Engineer: How does a small helical protein grip a surface where exposed strands offer little more than glycine, alanine and leucine, beside helices that mix greasy and charged side chains? That is the problem posed by this YCII-related domain-containing protein from Mycobacteriaceae.

The target sequence is: MVEWEAPAGPVGADWLALLLEPAGAEFPEPGTEQWDADVREHEKFGQACGVHILGGAALHPPSTATTVRVRDGEAIITDGPYAEGAEVAGGFYLLRAADRDEAVSVAAQIPVSVVELRQLANISAS

The starting minibinder, 84 residues long, is: HRRRRSRRDYPDLIGLSALLYLVFFLEEMKQELRRQYPRGASRAELERFLESVRREAREEGFSEAEIASLPRLITEGWEEEAAQ

Co-folded model of the target and the binder:
């Protein structure tokens, strides 16, 4: 996981931002002008919103996922994601935002098709 | 030290995943450049740094097409920051 410099400002709730794309979405090829432009859009997000970013990582596609279910102390292991969806995760950010409206404002600047925001349940933080 | 997972270990990385993998590698390299050379670098120092980045990217398994824009993207804005 790549970590950003510690956020400045008041400590707020932390959010998982899952970065999703439609299954089968087309992306430009590396080395093309459009690929470079897409990289720059992600760089622009990082610059504009860096004070909100705790970290992030790319995820390997769901075809590489392994699902582990434990029943009566025994692991049942299957290839693939635990559920199939029309949208697949390509990565995530961990964000710090004071409230849902701020988290939404930050997520809207991420140059991906869909962001699913989930607030972390920080028992010690309030 | 044993082989760690890298870009090469996942040849089916495509689309958003591949883009984000490069974006996060790039962010790591940008942080390293600014850490090592907060006030700028000589031409020779910068060339050595960028060659080490290309070497590391190749070891991670990035394609030459993915690597080609990294020097420009890594240094963008840094010379102005360093001159401040």
């Amino acid at each position: 996981m790549v970590e950003w410099e510690a956020p400045a400002g008041p400590v707020g709730a932390d959010w998982l931002a899952l970065l999703l794309e439609p299954a089968g979405a087309e992306f430009p090829e590396p080395g093309t002008e459009q690929w470079d432009a897409d990289v720059r859009e992600h760089e622009k997000f990082g610059q504009a919103c860096g004070v909100h970013i705790l970290g992030g990582a790319a995820l390997h596609p769901p075809s590489t996922a392994t699902t582990v279910r434990v029943r009566d102390g025994e692991a049942i292991i299957t290839d693939g994601p635990y559920a199939e969806g029309a949208e697949v995760a390509g990565g995530f950010y961990l964000l710090r935002a004071a409230d849902r409206d701020e988290a939404v404002s930050v997520a809207a600047q991420i140059p991906v098709s869909v962001v699913e925001l989930r607030q972390l349940a920080n028992i010690s933080a309030s | 030290h044993r082989r760690r997972r890298s870009r090469r270990d996942y040849p089916d990385l495509i689309g958003l995943s591949a883009l984000l993998y490069l974006v996060f590698f790039l962010e790591e390299m940008k942080q390293e450049l600014r850490r090592q050379y907060p006030r700028g670098a000589s031409r020779a120092e910068l060339e050595r740094f960028l060659e080490s980045v290309r070497r590391e990217a190749r070891e991670e398994g990035f394609s030459e097409a993915e690597i080609a824009s990294l020097p420009r993207l890594i240094t963008e804005g840094w010379e102005e920051e360093a001159a401040q």

Analyst: Every structure here is computed, and so is every effect on binding; none is measured. The binder lays helix 1 across the target's strands and nearby helix, while helix 3 meets target Pro30, Asp36 and Arg40. Each round is compared with the parent, the best design so far.

Engineer: Take D12N+S17A first. Binder Asp12 rests on target Thr64, and binder Ser17 hydrogen-bonds to the backbone of target Leu59. What happens?

Analyst: Predicted binding is about the same, so the parent stays. Asn12 meets target Pro61 and Ala17 touches target Gly90. The serine's hydrogen bond appears dispensable.

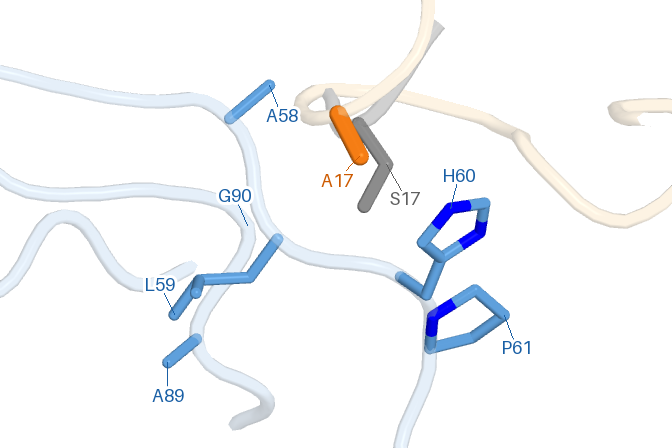
S17A near target Leu59 and Gly90, with the old side chain gray, the new one orange and target residues blue. Each close-up shows one of several predicted models, with close polar atoms joined by dashes; the discussion ignores those that don't recur across predictions.

Engineer: What about L22N+F24T+E66D? Binder Leu22 touches target Trp35, Phe24 covers target Val2, Gly56, Ala57, Ala58 and Tyr93, and Glu66 meets target Pro30.

Analyst: It scores far below the parent, with no reliable placement on the target. Replacing two hydrophobic side chains with small polar ones plausibly removes too much buried surface.

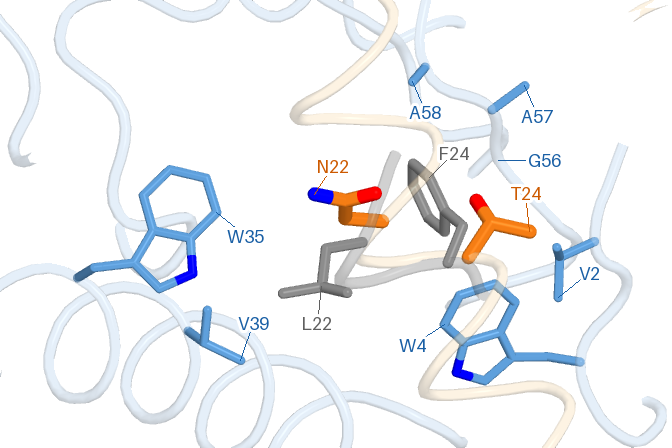
F24T and L22N laid onto the parent's pose, near target Trp35 and Gly56 to Ala58.

Engineer: And L19F+V23H+F24V? Besides Phe24, this changes binder Leu19, against target Trp35, Asp38, Val39 and His42, and binder Val23, against the last two.

Analyst: Predicted binding is far weaker, and the complex is too uncertain to read. Larger rings may crowd the target's helix while valine leaves its strands uncovered.

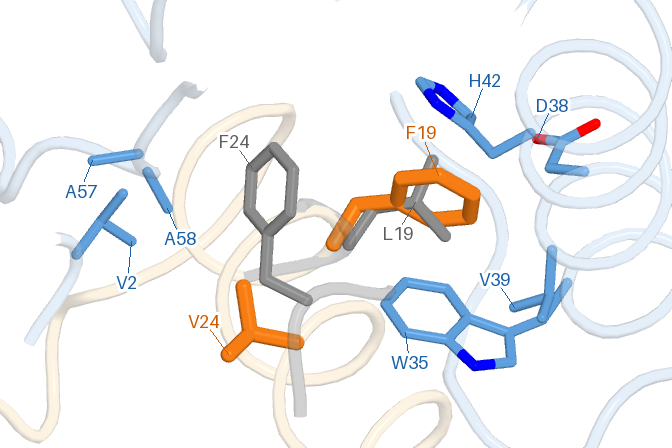
L19F and F24V near target Trp35, His42 and Ala58.

Engineer: Next is G15M+S17L+L26H. Binder Gly15 grazes target Phe27, Ser17 bonds to target Leu59, and Leu26 leans on target Glu43.

Analyst: This falls far below the parent, without a dependable pose. There may be little room at binder positions 15 and 17, though the histidine could also be responsible.

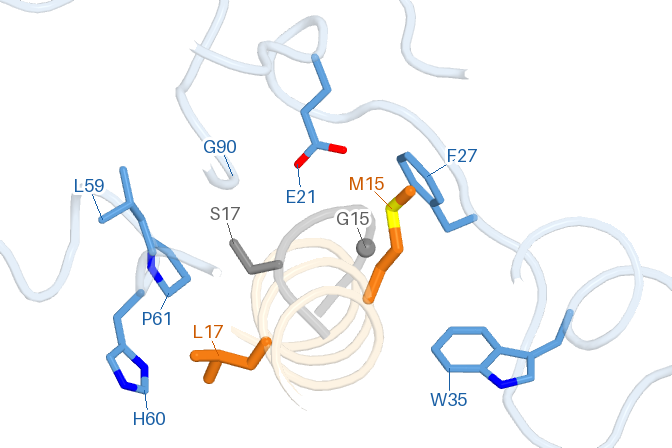
S17L and G15M laid onto the parent's pose, near target Phe27, Leu59 and Gly90.

Engineer: How does F24Y+S69Y+R72F fare? Binder Phe24 lies on the strands, while Ser69 hydrogen-bonds to target Asp36 and Arg72 forms a salt bridge with it.

Analyst: Much weaker predicted binding, and no trustworthy arrangement. Target Asp36 loses both polar partners to bulky rings, a likely cost that cannot be separated from adding a hydroxyl at binder position 24.

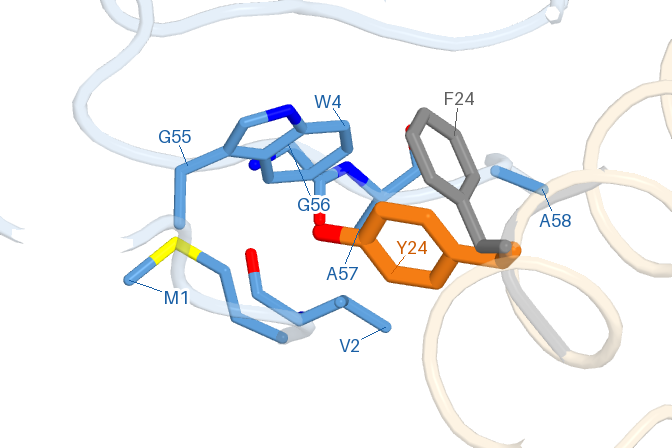
F24Y laid onto the parent's pose, near target Val2 and Gly56 to Ala58.

Engineer: Consider Y10F+L22F. Binder Tyr10 sits against target His60, and Leu22 against target Trp35.

Analyst: The pair scores above the parent and is carried forward. Phe10 keeps the histidine contact, and Phe22 reaches target Val39 as well as Trp35. Broader hydrophobic coverage may explain the gain, which comes despite binder Ser69 losing its hydrogen bond.

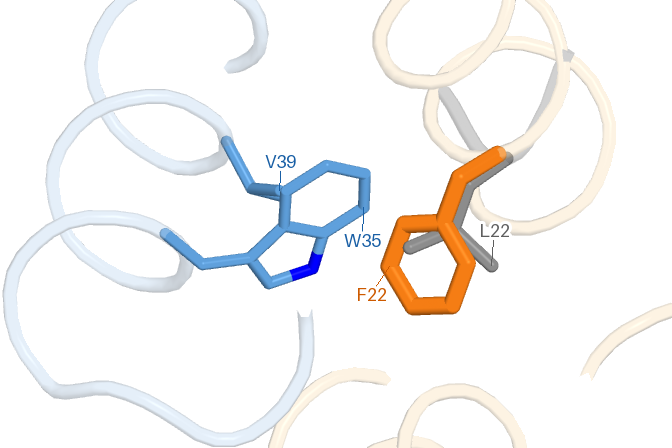
L22F beside target Trp35 and Val39.

Engineer: Then D12E+S17G+A65G? In this parent, binder Asp12 skims target Pro61, Ser17 bonds to the backbone of target Leu59 and Gly90, and Ala65 touches target Pro30.

Analyst: Predicted binding is stronger, making this the new parent. Glu12 reaches target Pro61 and Thr64, while Gly17 makes only light contact. Gly65 forms a backbone-to-backbone hydrogen bond with target Gly31, binder Arg72 also bonds to that residue, and binder Ser69 regains target Asp36. Losing a methyl may let helix 3 settle closer, but the three mutations share the credit.

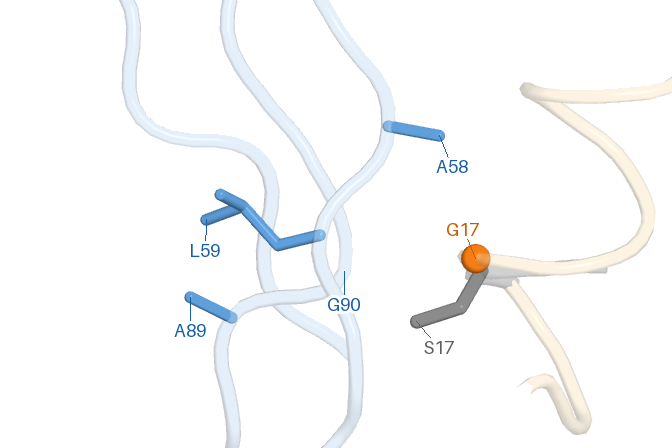
S17G beside target Ala58, Leu59 and Gly90.

Engineer: What does L20P+F24A do? Binder Leu20 contacts target Leu19 and Ala58, next to the strand patch under binder Phe24.

Analyst: It scores far lower, and the binder shifts. Pro20 only brushes target Tyr93, and Ala24 has no lasting contact. Proline probably disturbs helix 1, and alanine is too short to replace a ring.

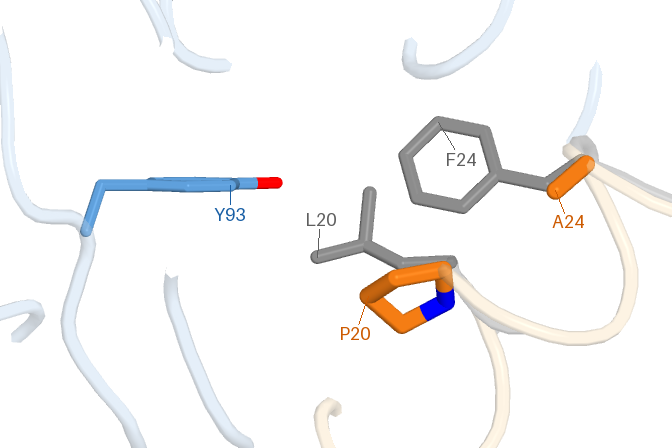
F24A and L20P near target Tyr93, with the old binder laid onto the new pose.

Engineer: Now E12Q+F24I+E66L. Binder Glu12 touches target Pro61 and Thr64, Phe24 covers its strand patch, and Glu66 meets target Pro30 and Trp35.

Analyst: Predicted binding weakens sharply. Leu66 keeps its neighbours, but Gln12 hardly reaches the target, Ile24 retains only target Ala57, and three hydrogen bonds from helix 3 disappear. A branched side chain seems a poor substitute for a flat ring here.

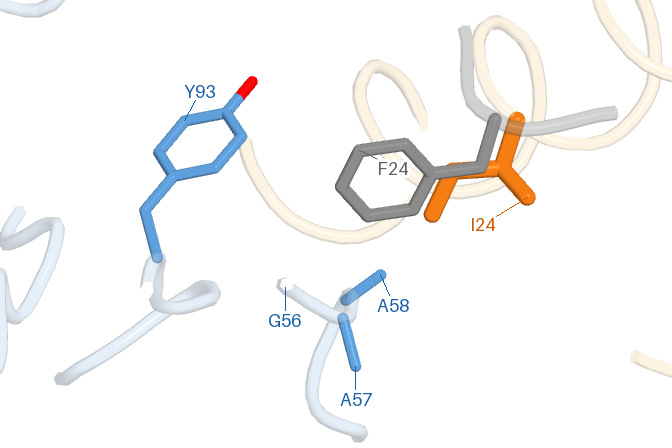
F24I near target Gly56, Ala57, Ala58 and Tyr93.

Engineer: What of L16Y+S63D+E66Y? Binder Leu16 nestles among target Leu19, Glu21, Phe27, Gly90 and Val112. Binder Ser63 grazes target Pro30, where Glu66 also sits.

Analyst: The variant lands far below the parent. Tyr16 gains a hydrogen bond to target His42, Tyr66 keeps its contacts, and Asp63 makes no steady ones. Binder Phe10, Leu19 and Leu20 each lose a partner, so the ring at 16 may displace its neighbours. An extra hydrogen bond does not guarantee a better interface.

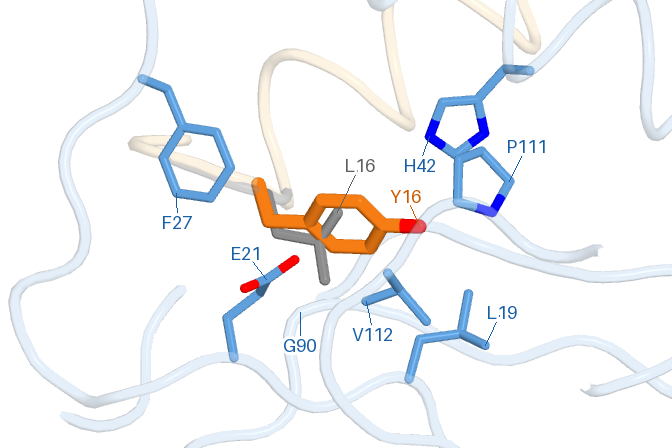
L16Y among target Leu19, Phe27, His42 and Val112.

Engineer: And F10Y+L16M, changing the binder's ring on target His60 and the leucine in that same pocket?

Analyst: It scores level with the parent, which stays. Tyr10 still touches the histidine, and Met16 adds target Leu20, while binder Tyr21, Arg72 and Leu73 each lose a contact. Flexible methionine appears to fit, without a net gain.

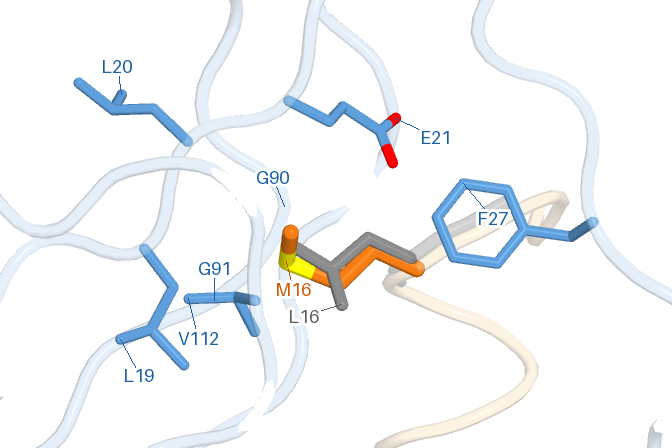
L16M among target Leu19, Leu20, Glu21 and Val112.

Engineer: What about L16M+P71G? Binder Leu16 fills that pocket, and Pro71, in helix 3, has no consistent target contact.

Analyst: This combination scores above the parent and replaces it. Met16 again reaches target Leu20, now with a backbone hydrogen bond to target Glu21. Gly71 stays clear of the target. Removing proline might relax helix 3, but contacts alone do not explain the gain.

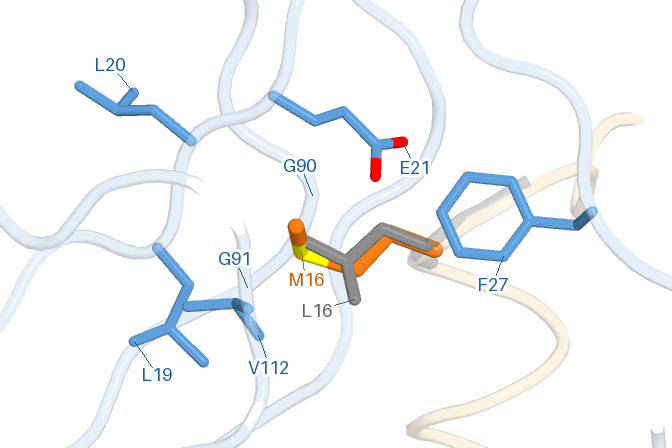
L16M beside target Leu20, Glu21 and Phe27.

Engineer: Next comes A18S+R72F. Binder Ala18 brushes target Trp35, while Arg72 bonds to the backbone of target Gly31 and pairs with target Asp36.

Analyst: Predicted binding is far weaker, with no convincing pose. Phenylalanine can make neither of arginine's polar interactions. Both variants containing R72F lose the pose, which points toward it without clearing the serine.

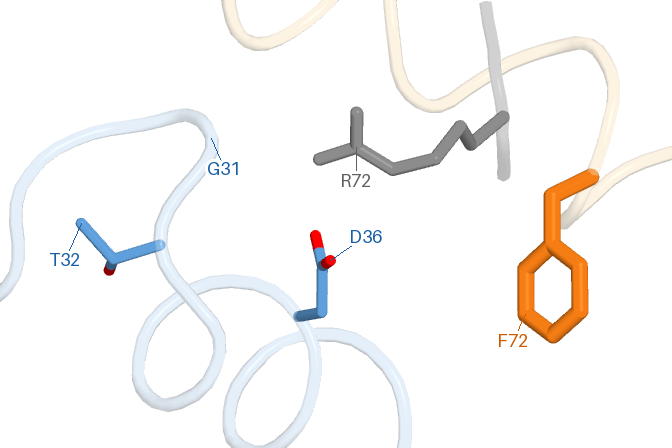
R72F near target Gly31, Thr32 and Asp36.

Engineer: How about V23M+F24I+E66Y? Binder Val23 touches target Val39 and His42, Phe24 touches target Gly56, Ala57 and Tyr93, and Glu66 touches target Pro30.

Analyst: It scores below the parent. All three new side chains make only glancing contact, and binder Leu19 and Leu26 each lose a partner. Helix 1 seems to sit less snugly.

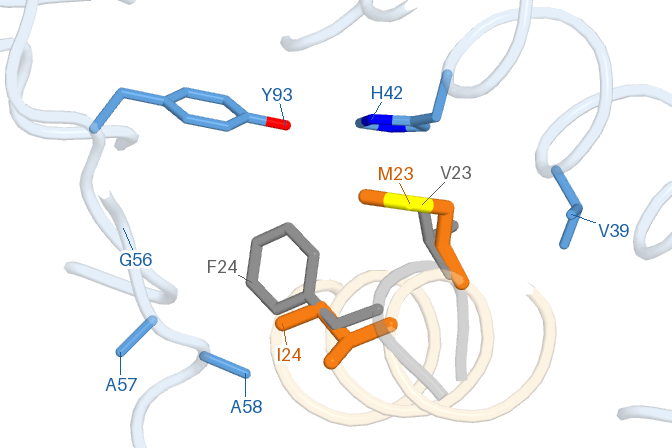
F24I and V23M near target Val39, His42, Ala58 and Tyr93.

Engineer: Take F10H+M16L+E76A. Binder Phe10 rests on target His60, Met16 occupies the pocket, and Glu76 forms a salt bridge with target Arg40.

Analyst: Predicted binding is essentially unchanged, and the parent is retained. His10 adds a hydrogen bond to target His60, Leu16 gives up target Leu20 and the backbone bond, and Ala76 loses the salt bridge. Either those losses matter little or the histidine offsets them.

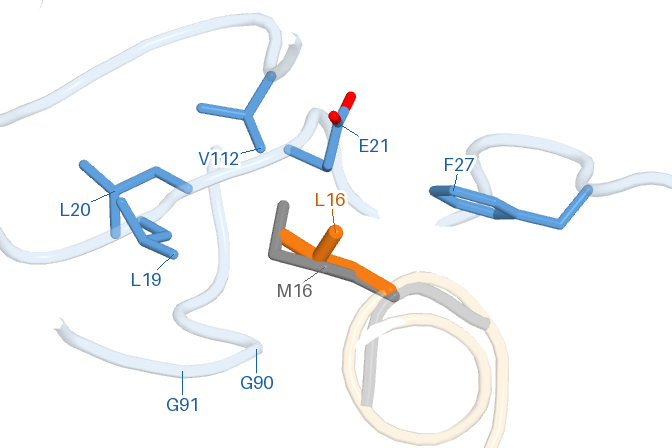
M16L among target Leu19, Leu20, Glu21 and Val112.

Engineer: And E12G+M16L+G17A? Alongside the pocket methionine, binder Glu12 touches target His60 and Thr64, and Gly17 skims target Ala58, Leu59 and Gly90.

Analyst: The result is a tie, so nothing is carried forward. Gly12 scarcely touches the target, Leu16 keeps most pocket contacts, and Ala17 meets target Gly90. Leucine and methionine look roughly interchangeable, as do glycine and alanine at 17.

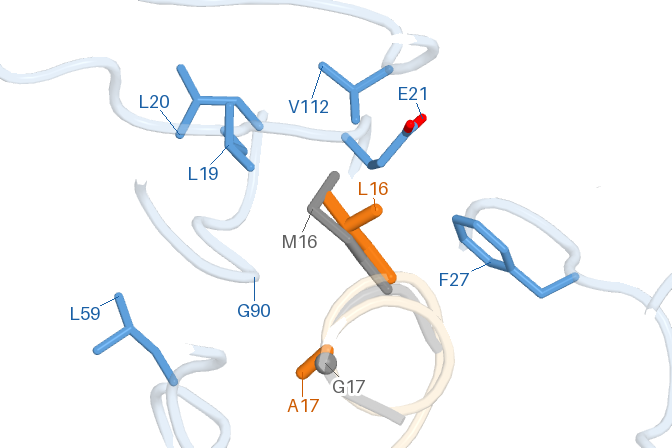
M16L and G17A near target Leu19, Leu59 and Gly90.

Engineer: What happens with M16F+F24Y+E66Q, at the binder's contacts with the pocket, the strand patch and target Pro30?

Analyst: It drops far below the parent. Phe16 keeps most pocket contacts and Gln66 stays on the proline, but Tyr24 leaves the patch and touches only target Val2. The hydroxyl may not be accommodated there, and a rigid ring at 16 may add strain.

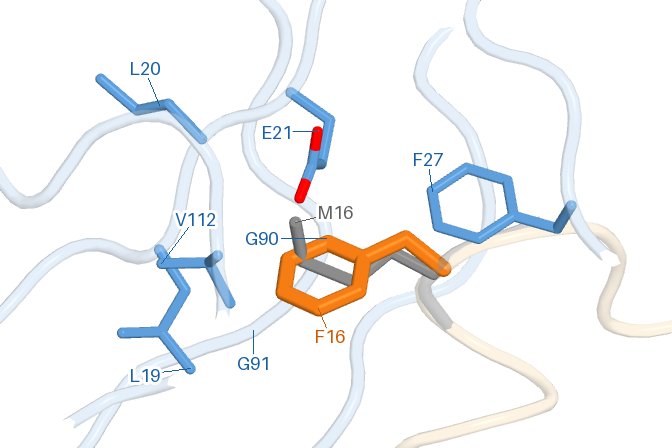
M16F among target Leu19, Glu21, Phe27 and Val112.

Engineer: And E12V+G15Q? Binder Glu12 lies against target His60 and Thr64, and Gly15 lightly touches target Glu21 and Phe27.

Analyst: Predicted binding is weaker. Val12 has no stable contact, and Gln15 only grazes target Phe27. Since glycine was tolerated at 12, lost contact there is an unlikely full explanation; valine's branching or the loss of flexible Gly15 may distort the binder's loop.

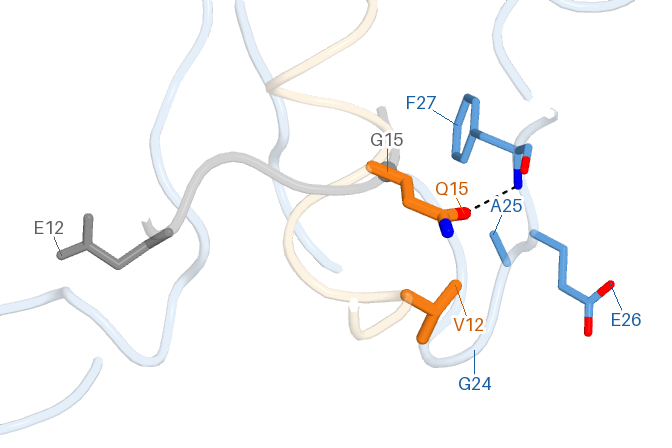
E12V and G15Q near target Glu26 and Phe27, with the old binder laid onto the new pose.

Engineer: Which design comes out best overall?

Analyst: The one carrying Y10F+D12E+L16M+S17G+L22F+A65G+P71G. It scores far above the start, and its interface is predicted with confidence.

Its sequence is: HRRRRSRRDFPELIGMGALLYFVFFLEEMKQELRRQYPRGASRAELERFLESVRREAREEGFSEGEIASLGRLITEGWEEEAAQ

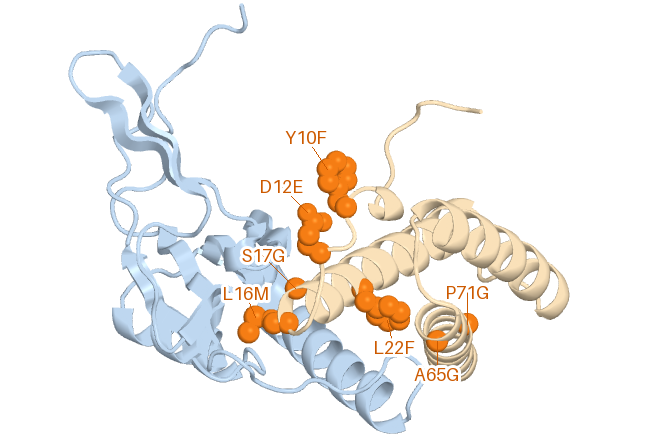
The final complex, with the target pale blue, the binder pale orange and side chains that differ from the start as orange spheres.

Engineer: So what does this target want from a binder?

Analyst: The predictions favor a hydrophobic helix 1 of well-matched shape. That means leucine or methionine at binder position 16, in the pocket by target Phe27 and Val112, leucines at 19 and 20, Phe22 on target Trp35 and Val39, and compact Val23. Phe24 suits the strands by target Gly56, Ala57 and Tyr93: every variant replacing it scores lower, though always with other mutations present.

They also favor small residues at binder positions 15 and 17, and a polar helix 3, with Gly65 against target Gly31 and with Ser69 and Arg72 serving target Asp36. Binder position 10 accepts several rings against target His60, and the salt bridge from Glu76 looks optional. The changes to avoid, judging from combined mutations, are aromatic rings at 16 or 72, proline at 20, and smaller or more polar side chains on the hydrophobic face of helix 1.